Side-chain swaps in a minibinder against a Paenibacillus helix-turn-helix protein

The target was a helix-turn-helix domain-containing protein from Paenibacillus, and the sequence used may represent just one domain of it. The site was a patch of helices and loops in the N-terminal half of that sequence.

Target sequence: MYLCNVAIRHCLSPAILNKGGVHLPQSASNRILFGELINQRRNELDLKLKHIAKFCGVSTNFISLVERGLKSPRDEVISKLAEILELDENSLFEMLDKIPPSINSVINEHDGFRELLGELSKKVKDEKLRNQLYVEVYDVYVDFLKRNNLE

Starting binder, 80 residues: NSEEVKFLYTLAAVFQDGAQSPNPEERRLFRRLIRILIRFLRQTLEGGGAASAEDAEAMELLAQYLEELLAELEAEDQQQ

A model of the two together, with the target as the first chain:
């Protein structure tokens, strides 16, 4: 019964949402775009939800919710998704405004680097801005390695 | 995944973020919108109004998710 499509669109329309000053939050946009990429890539590789779920150690419902933009997976799941879907791990973390594990590894292995980042972050208390700072510093490091053939 | 189901999931994504807003009036509004969406999903599923079995499964998953989400959020409010 498709009867209530018009009523639902009226009650839940953008005009009603804008009445409260609401727009699509960046976090919801990020999850939706992430999920669309995951879904598109899974279909390109002709993989089923159950194969992804088993590989990631989660339920098929969880993968479906991730693909549909309702859930943001935890770091371990993001890394496993990158592996089975043959996507760049750092790019997936960045889509969700998260620090990639490779950046955390470098920070933890180098006391001087960790101290520098800590000093640079003293003025930035907002977690989201701090995470962005860490990603930007890592990008400079990666570019440096590339320019010097140290990859 | 029909365009209609995709639209319902997009609404749910927006509503769940608003339902956790630091603004109490915004939280109340979006939690009410979630209840309306759940009612629509449940009525559609009961009436056989889904366009396909795949759509029905997607709508069932969404309804279950939203019901669990509301229960969790309301339990958190009672603790605080």
């Amino acid at each position: 019964m498709y009867l209530c499509n018009v009523a639902i669109r009226h009650c839940l329309s953008p005009a009603i949402l804008n009445k409260g000053g609401v727009h699509l939050p960046q976090s919801a946009s990020n999850r939706i775009l992430f999920g669309e990429l995951i879904n598109q890539r899974r279909n390109e590789l002709d993989l089923k939800l159950k194969h992804i779920a088993k590989f990631c150690g989660v339920s098929t419902n969880f993968i479906s919710l991730v693909e549909r933009g309702l859930k943001s997976p935890r770091d371990e799941v993001i890394s496993k998704l990158a592996e089975i879907l043959e996507l760049d791990e750092n790019s997936l973390f960045e889509m969700l405004d998260k620090i990639p594990p490779s950046i955390n590894s470098v920070i933890n292995e180098h006391d001087g680097f960790r101290e520098l980042l800590g000093e640079l972050s003293k003025k930035v208390k907002d977690e989201k801005l701090r995470n962005q700072l860490y990603v930007e510093v890592y990008d400079v490091y990666v570019d440096f390695l590339k320019r010097n053939n140290l990859e | 995944n029909s365009e209609e189901v995709k639209f319902l999931y997009t609404l749910a994504a927006v509503f769940q973020d608003g339902a956790q807003s630091p603004n109490p009036e915004e939280r109340r509004l979006f939690r009410r919108l979630i209840r309306i969406l759940i009612r629509f999903l449940r009525q559609t599923l009961e009436g056989g109004g889904a366009a396909s079995a795949e759509d029905a499964e997607a709508m069932e998953l969404l309804a279950q998710y939203l019901e669990e989400l509301l229960a969790e959020l309301e339990a958190e409010d009672q603790q605080q």

Binding was never measured, and every structure and outcome described here was computed.

In the starting model, the binder's first helix reached from target L12 and L24 to target R31, R68 and L70. Its second helix rested on target I8, and its third lay against target N61, L65, L70 and K71. Each candidate carried one or more swaps in the binder and was compared with the reference, meaning the best design up to that point.

1. Y9S/F30L/A51K came out far behind the starting design in the prediction. Binder Y9, on the first helix, had rested against target R68 and L70, whereas F30 and A51 had no stable partners. The candidate could not be placed reliably on the target. Losing the aromatic ring was a plausible cause, although the other swaps may have disturbed the binder's fold.

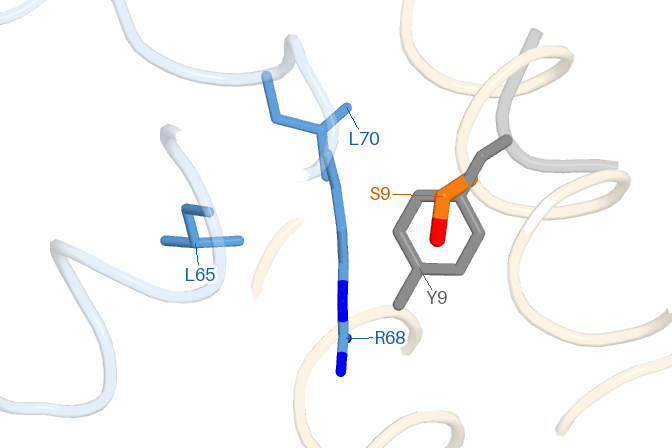
Y9S beside target L65, R68 and L70, with the old side chain in gray, the new one in orange and target residues in blue. Dashes in these pictures mark polar contacts in a single prediction; a bond that most other predictions lack is treated as absent in the text.

2. Y65M gave a predicted loss. On the third helix, the tyrosine had lain against target L65, L70 and K71 and hydrogen-bonded to the L70 backbone. Methionine kept all three neighbours but lacked the bond, and its flexible chain may have fitted this surface less well than a flat ring.

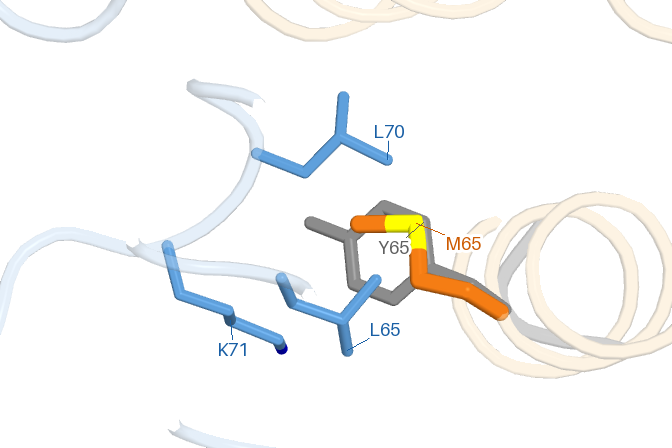
Y65M with target L65, L70 and K71.

3. A13K/A51L/L62M brought a large predicted loss. Binder A13, on the first helix, had sat just within reach of target A28, R31, I32, G69 and L70, while binder L62 grazed L70 and A51 had no regular contact. No trustworthy complex emerged. A long, positive lysine probably suited the confined space beside target R31 poorly, but it was not tested alone.

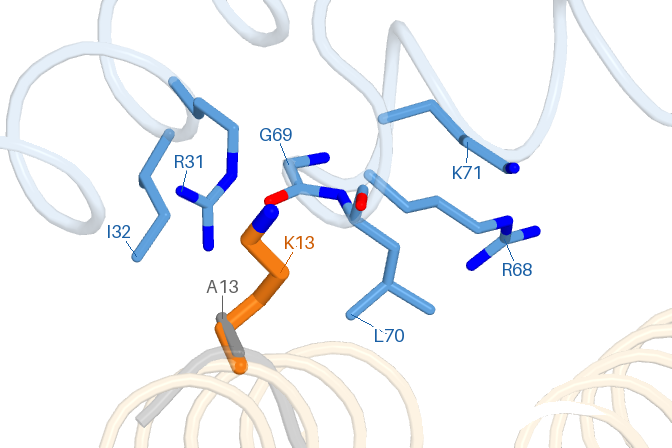
A13K, laid onto the earlier design's pose, among target R31, I32, R68, G69, L70 and K71.

4. With N1E/Y9W/Q16E, the candidate fell far behind in the prediction. All three binder positions had been engaged: N1 hydrogen-bonded to target R68, Y9 leaned on R68 and L70, and Q16 bonded to the L70 backbone. The new arrangement was too uncertain to show which change did the harm.

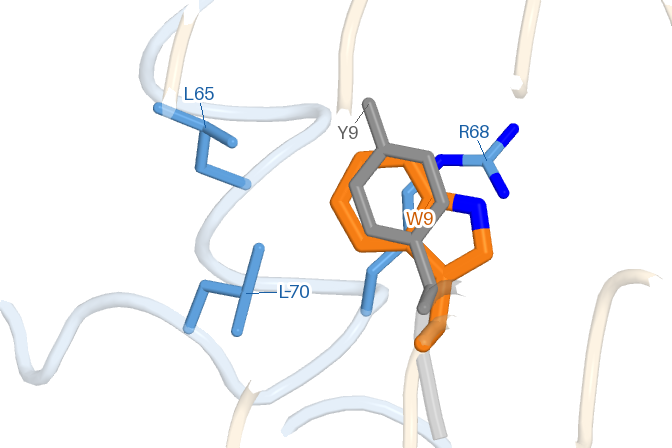
Y9W near target L65, R68 and L70.

5. A12I/A58Q also produced a large predicted loss. Binder A12, on the first helix, had brushed target L70, and A58, on the third, had brushed target R68. The model found no convincing placement afterwards, perhaps because one or both alanines occupied gaps too narrow for larger side chains.

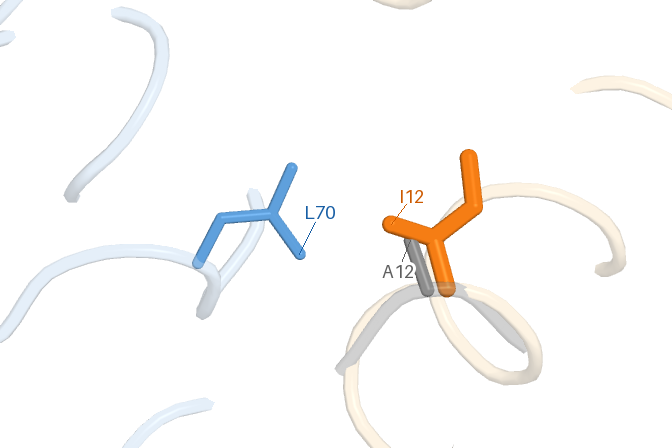
A12I next to target L70.

6. N1D came out ahead in the prediction and became the reference. At the binder's N-terminal tip, a hydrogen bond to target R68 became a salt bridge, as suits a carboxylate facing arginine. That pairing apparently outweighed the disappearance of another salt bridge, between binder K6 and target E36.

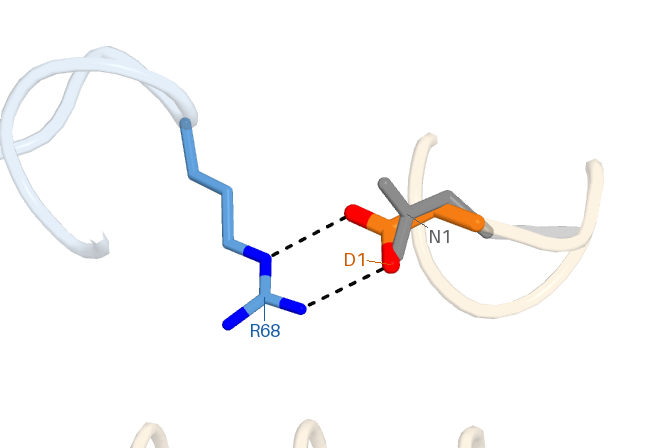
N1D with target R68.

7. D1N/L11V was a predicted loss. Asparagine turned the salt bridge with target R68 back into a hydrogen bond. On the first helix, binder L11 had reached target I8 and L12, but the shorter valine reached only L12, while binder I36 picked up I8. Undoing the previous gain could have explained the result, so valine's own effect remained unclear.

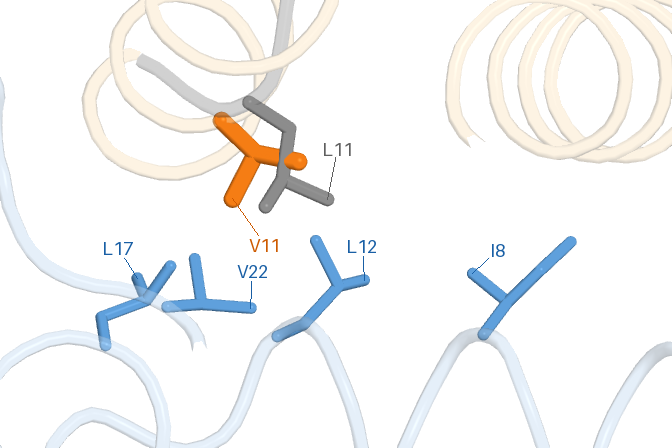
L11V among target I8, L12, L17 and V22.

8. The prediction put E4Y/A13Q far behind. Binder E4 had held no lasting contact, whereas A13 had lain close to target R31, I32 and their neighbours. With no dependable complex to inspect, crowding could only be inferred, but this was the second candidate with a larger residue at position 13 to fare badly.

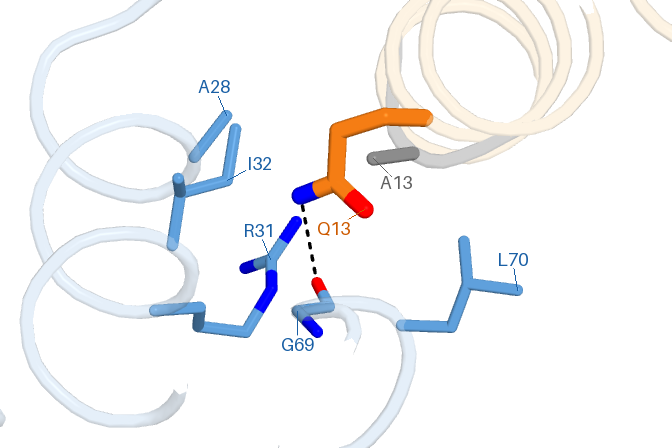
A13Q among target A28, R31, I32, G69 and L70.

9. E4Y/L8Q/F40Y came out about level and was not kept. Binder positions 4 and 8 had no stable contacts before or after, while position 40, on the second helix, moved from target C4 to L12. The binder shifted, bringing its F7 against target L17 and its A13 backbone into a hydrogen bond with target R31. Tolerance of E4Y here pointed to A13Q as the likelier problem in candidate 8.

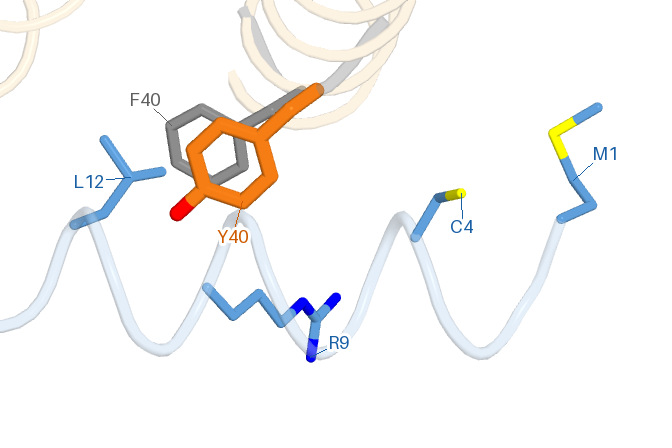
F40Y with target M1, C4, R9 and L12.

10. A12E/Q16F/I36L led to a large predicted loss. Binder Q16 had hydrogen-bonded to the backbone of target L70, which a phenylalanine side chain cannot do, and glutamate added bulk and charge where A12 had skimmed the same leucine. Binder I36 had no firm contact in the reference. Either first-helix swap could have been responsible, but the candidate's placement was too doubtful to tell.

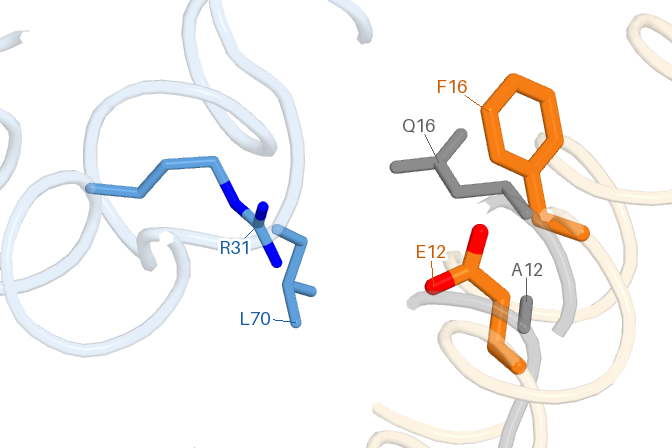
Q16F and A12E near target R31 and L70.

11. Y9F/L33S/I36D gave a predicted gain, and all three swaps were carried forward. Binder F9 preserved the ring's contacts with target R68 and L70. On the second helix, S33 hydrogen-bonded to the backbone of target C11, which leucine had only grazed, and D36 came lightly against target H10 and C11. The binder shifted, and its F40 left target C4. The new bond may have helped, though no swap was isolated.

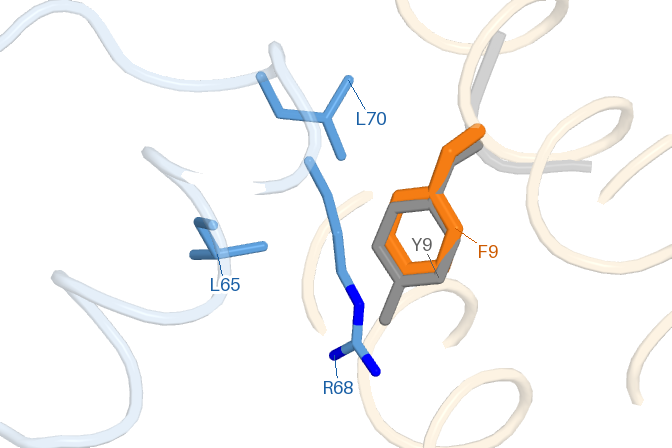
Y9F beside target L65, R68 and L70.

12. F7S/F9Y/Q16Y came out behind the new reference in the prediction. Binder position 7 exchanged target I8 for C4, and Y9 kept its neighbours while adding a hydrogen bond to target R68. Binder Y16 lay against target R31, giving up glutamine's bond to the L70 backbone. That missing bond may have mattered, and fresh contacts from binder V14 and D17 to target V22 and P25 did not rescue the candidate.

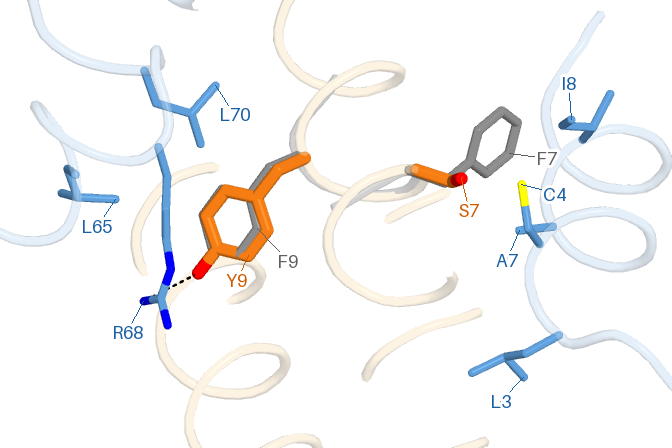
F9Y and F7S with target L3, C4, A7, I8, L65, R68 and L70.

13. For E3D/E4D/F9V, the predicted loss was large. Binder D3 newly met target M1, and D4 traded target C4 for L3 and a hydrogen bond to the M1 backbone. Binder V9 still touched target R68 and L70, and V14 gained target V22. These contacts did not explain the drop, although, as in candidate 1, position 9 had lost its ring.

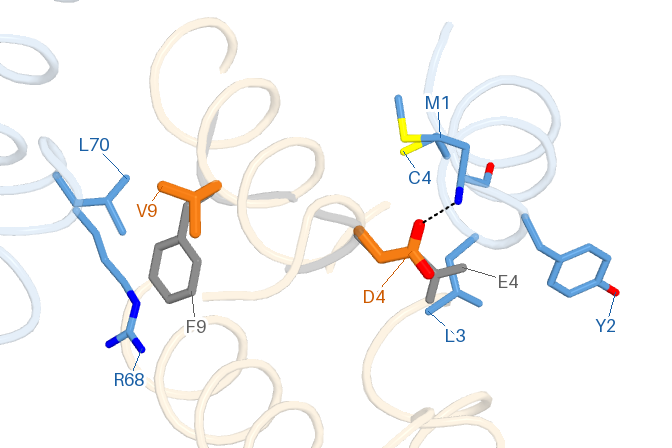
E4D and F9V with target M1, Y2, L3, C4, R68 and L70.

14. E3R/L11F/E26Q left the prediction essentially unchanged, and the reference stayed. Binder positions 3 and 26 had no consistent partners in either form. Phenylalanine at position 11 made only glancing contact with target L12, where leucine had sat more snugly, suggesting some latitude there.

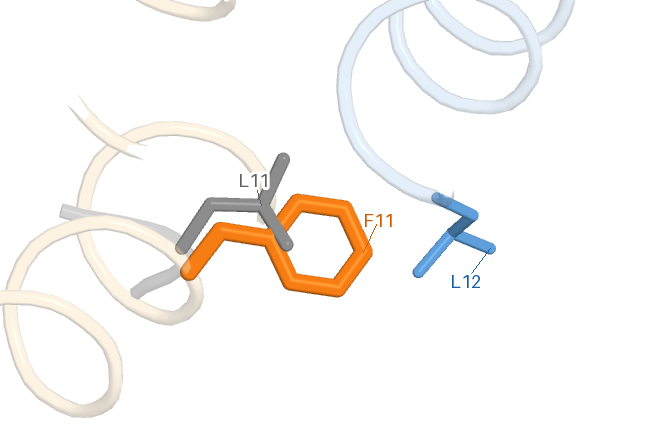
L11F next to target L12.

15. F7T/G18Y moved ahead in the prediction and became the reference. Binder T7 met target C4 in place of I8. Further along the first helix, where glycine had made no stable contact, Y18 lay against target V22 and P25 and hydrogen-bonded to the H23 backbone. Binder E4 also gained target M1, and binder F30 gained V22. Tyrosine's fit to this loop was an appealing explanation, but the two swaps were never separated.

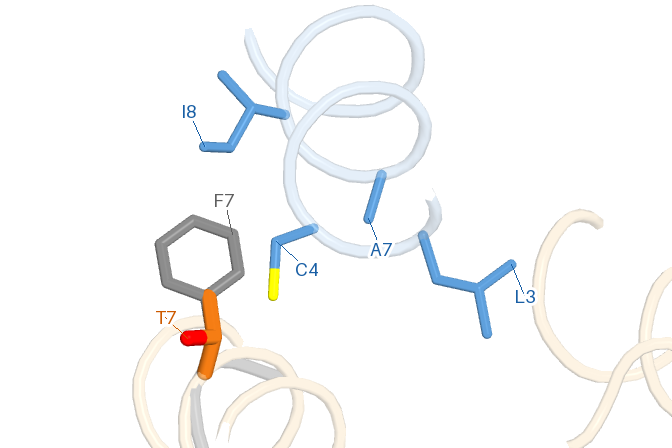
F7T among target L3, C4, A7 and I8.

16. L29M/Q43E/Y65H finished roughly even with the reference and was not adopted. Binder M29 touched target I16 as leucine had, position 43 remained unengaged, and binder V14 gained target L24. Binder H65 kept target L65, L70 and K71 but lost the backbone hydrogen bond. Set beside candidate 2, this suggested that a ring at position 65 mattered more than that bond.

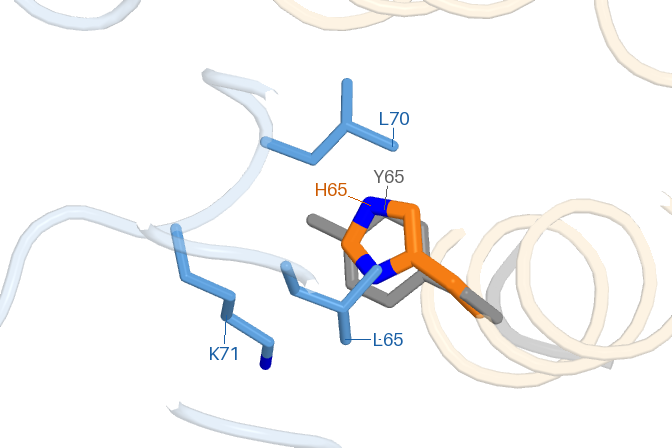
Y65H with target L65, L70 and K71.

The best design overall was candidate 15, carrying N1D/F7T/Y9F/G18Y/L33S/I36D. It came out far ahead of the start in the prediction, with a confidently modelled interface.

Final binder: DSEEVKTLFTLAAVFQDYAQSPNPEERRLFRRSIRDLIRFLRQTLEGGGAASAEDAEAMELLAQYLEELLAELEAEDQQQ

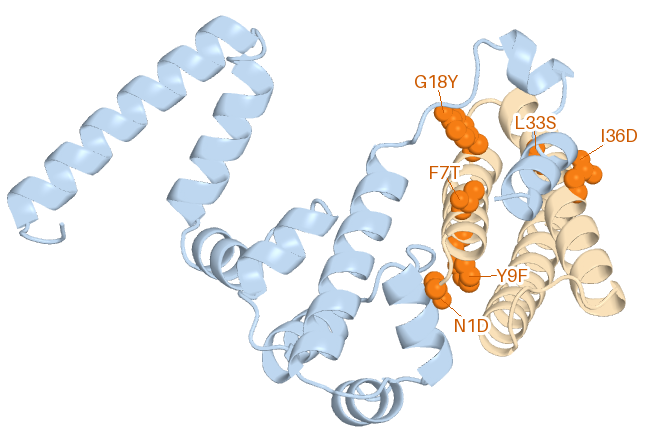
The whole final complex, with the target in pale blue, the binder in pale orange and side chains that differ from the start as orange spheres.

Around target R68 and L70, the predictions favored a binder with aspartate at position 1, phenylalanine or tyrosine at 9, and a ring at 65, supported by binder L61 against target L65. They also favored keeping alanine at binder positions 12 and 13 and glutamine at 16, which bonded to the target backbone. Binder D17 paired with target R31 in both the starting and final models but was never varied.

Toward the target's N-terminus, the favored binder placed Y18 on the loop from target V22 to P25, a small polar S33 at the backbone of target C11, and E4 and T7 near target C4. Binder F15, L29, F30, L37 and F40 supplied hydrophobic contacts along the stretch from target L3 to V22.

The predictions argued against enlarging binder A12 or A13, replacing Q16, or removing the ring at 9 or 65. Only N1D and Y65M were tried alone, so the other preferences remained inferences from combined swaps.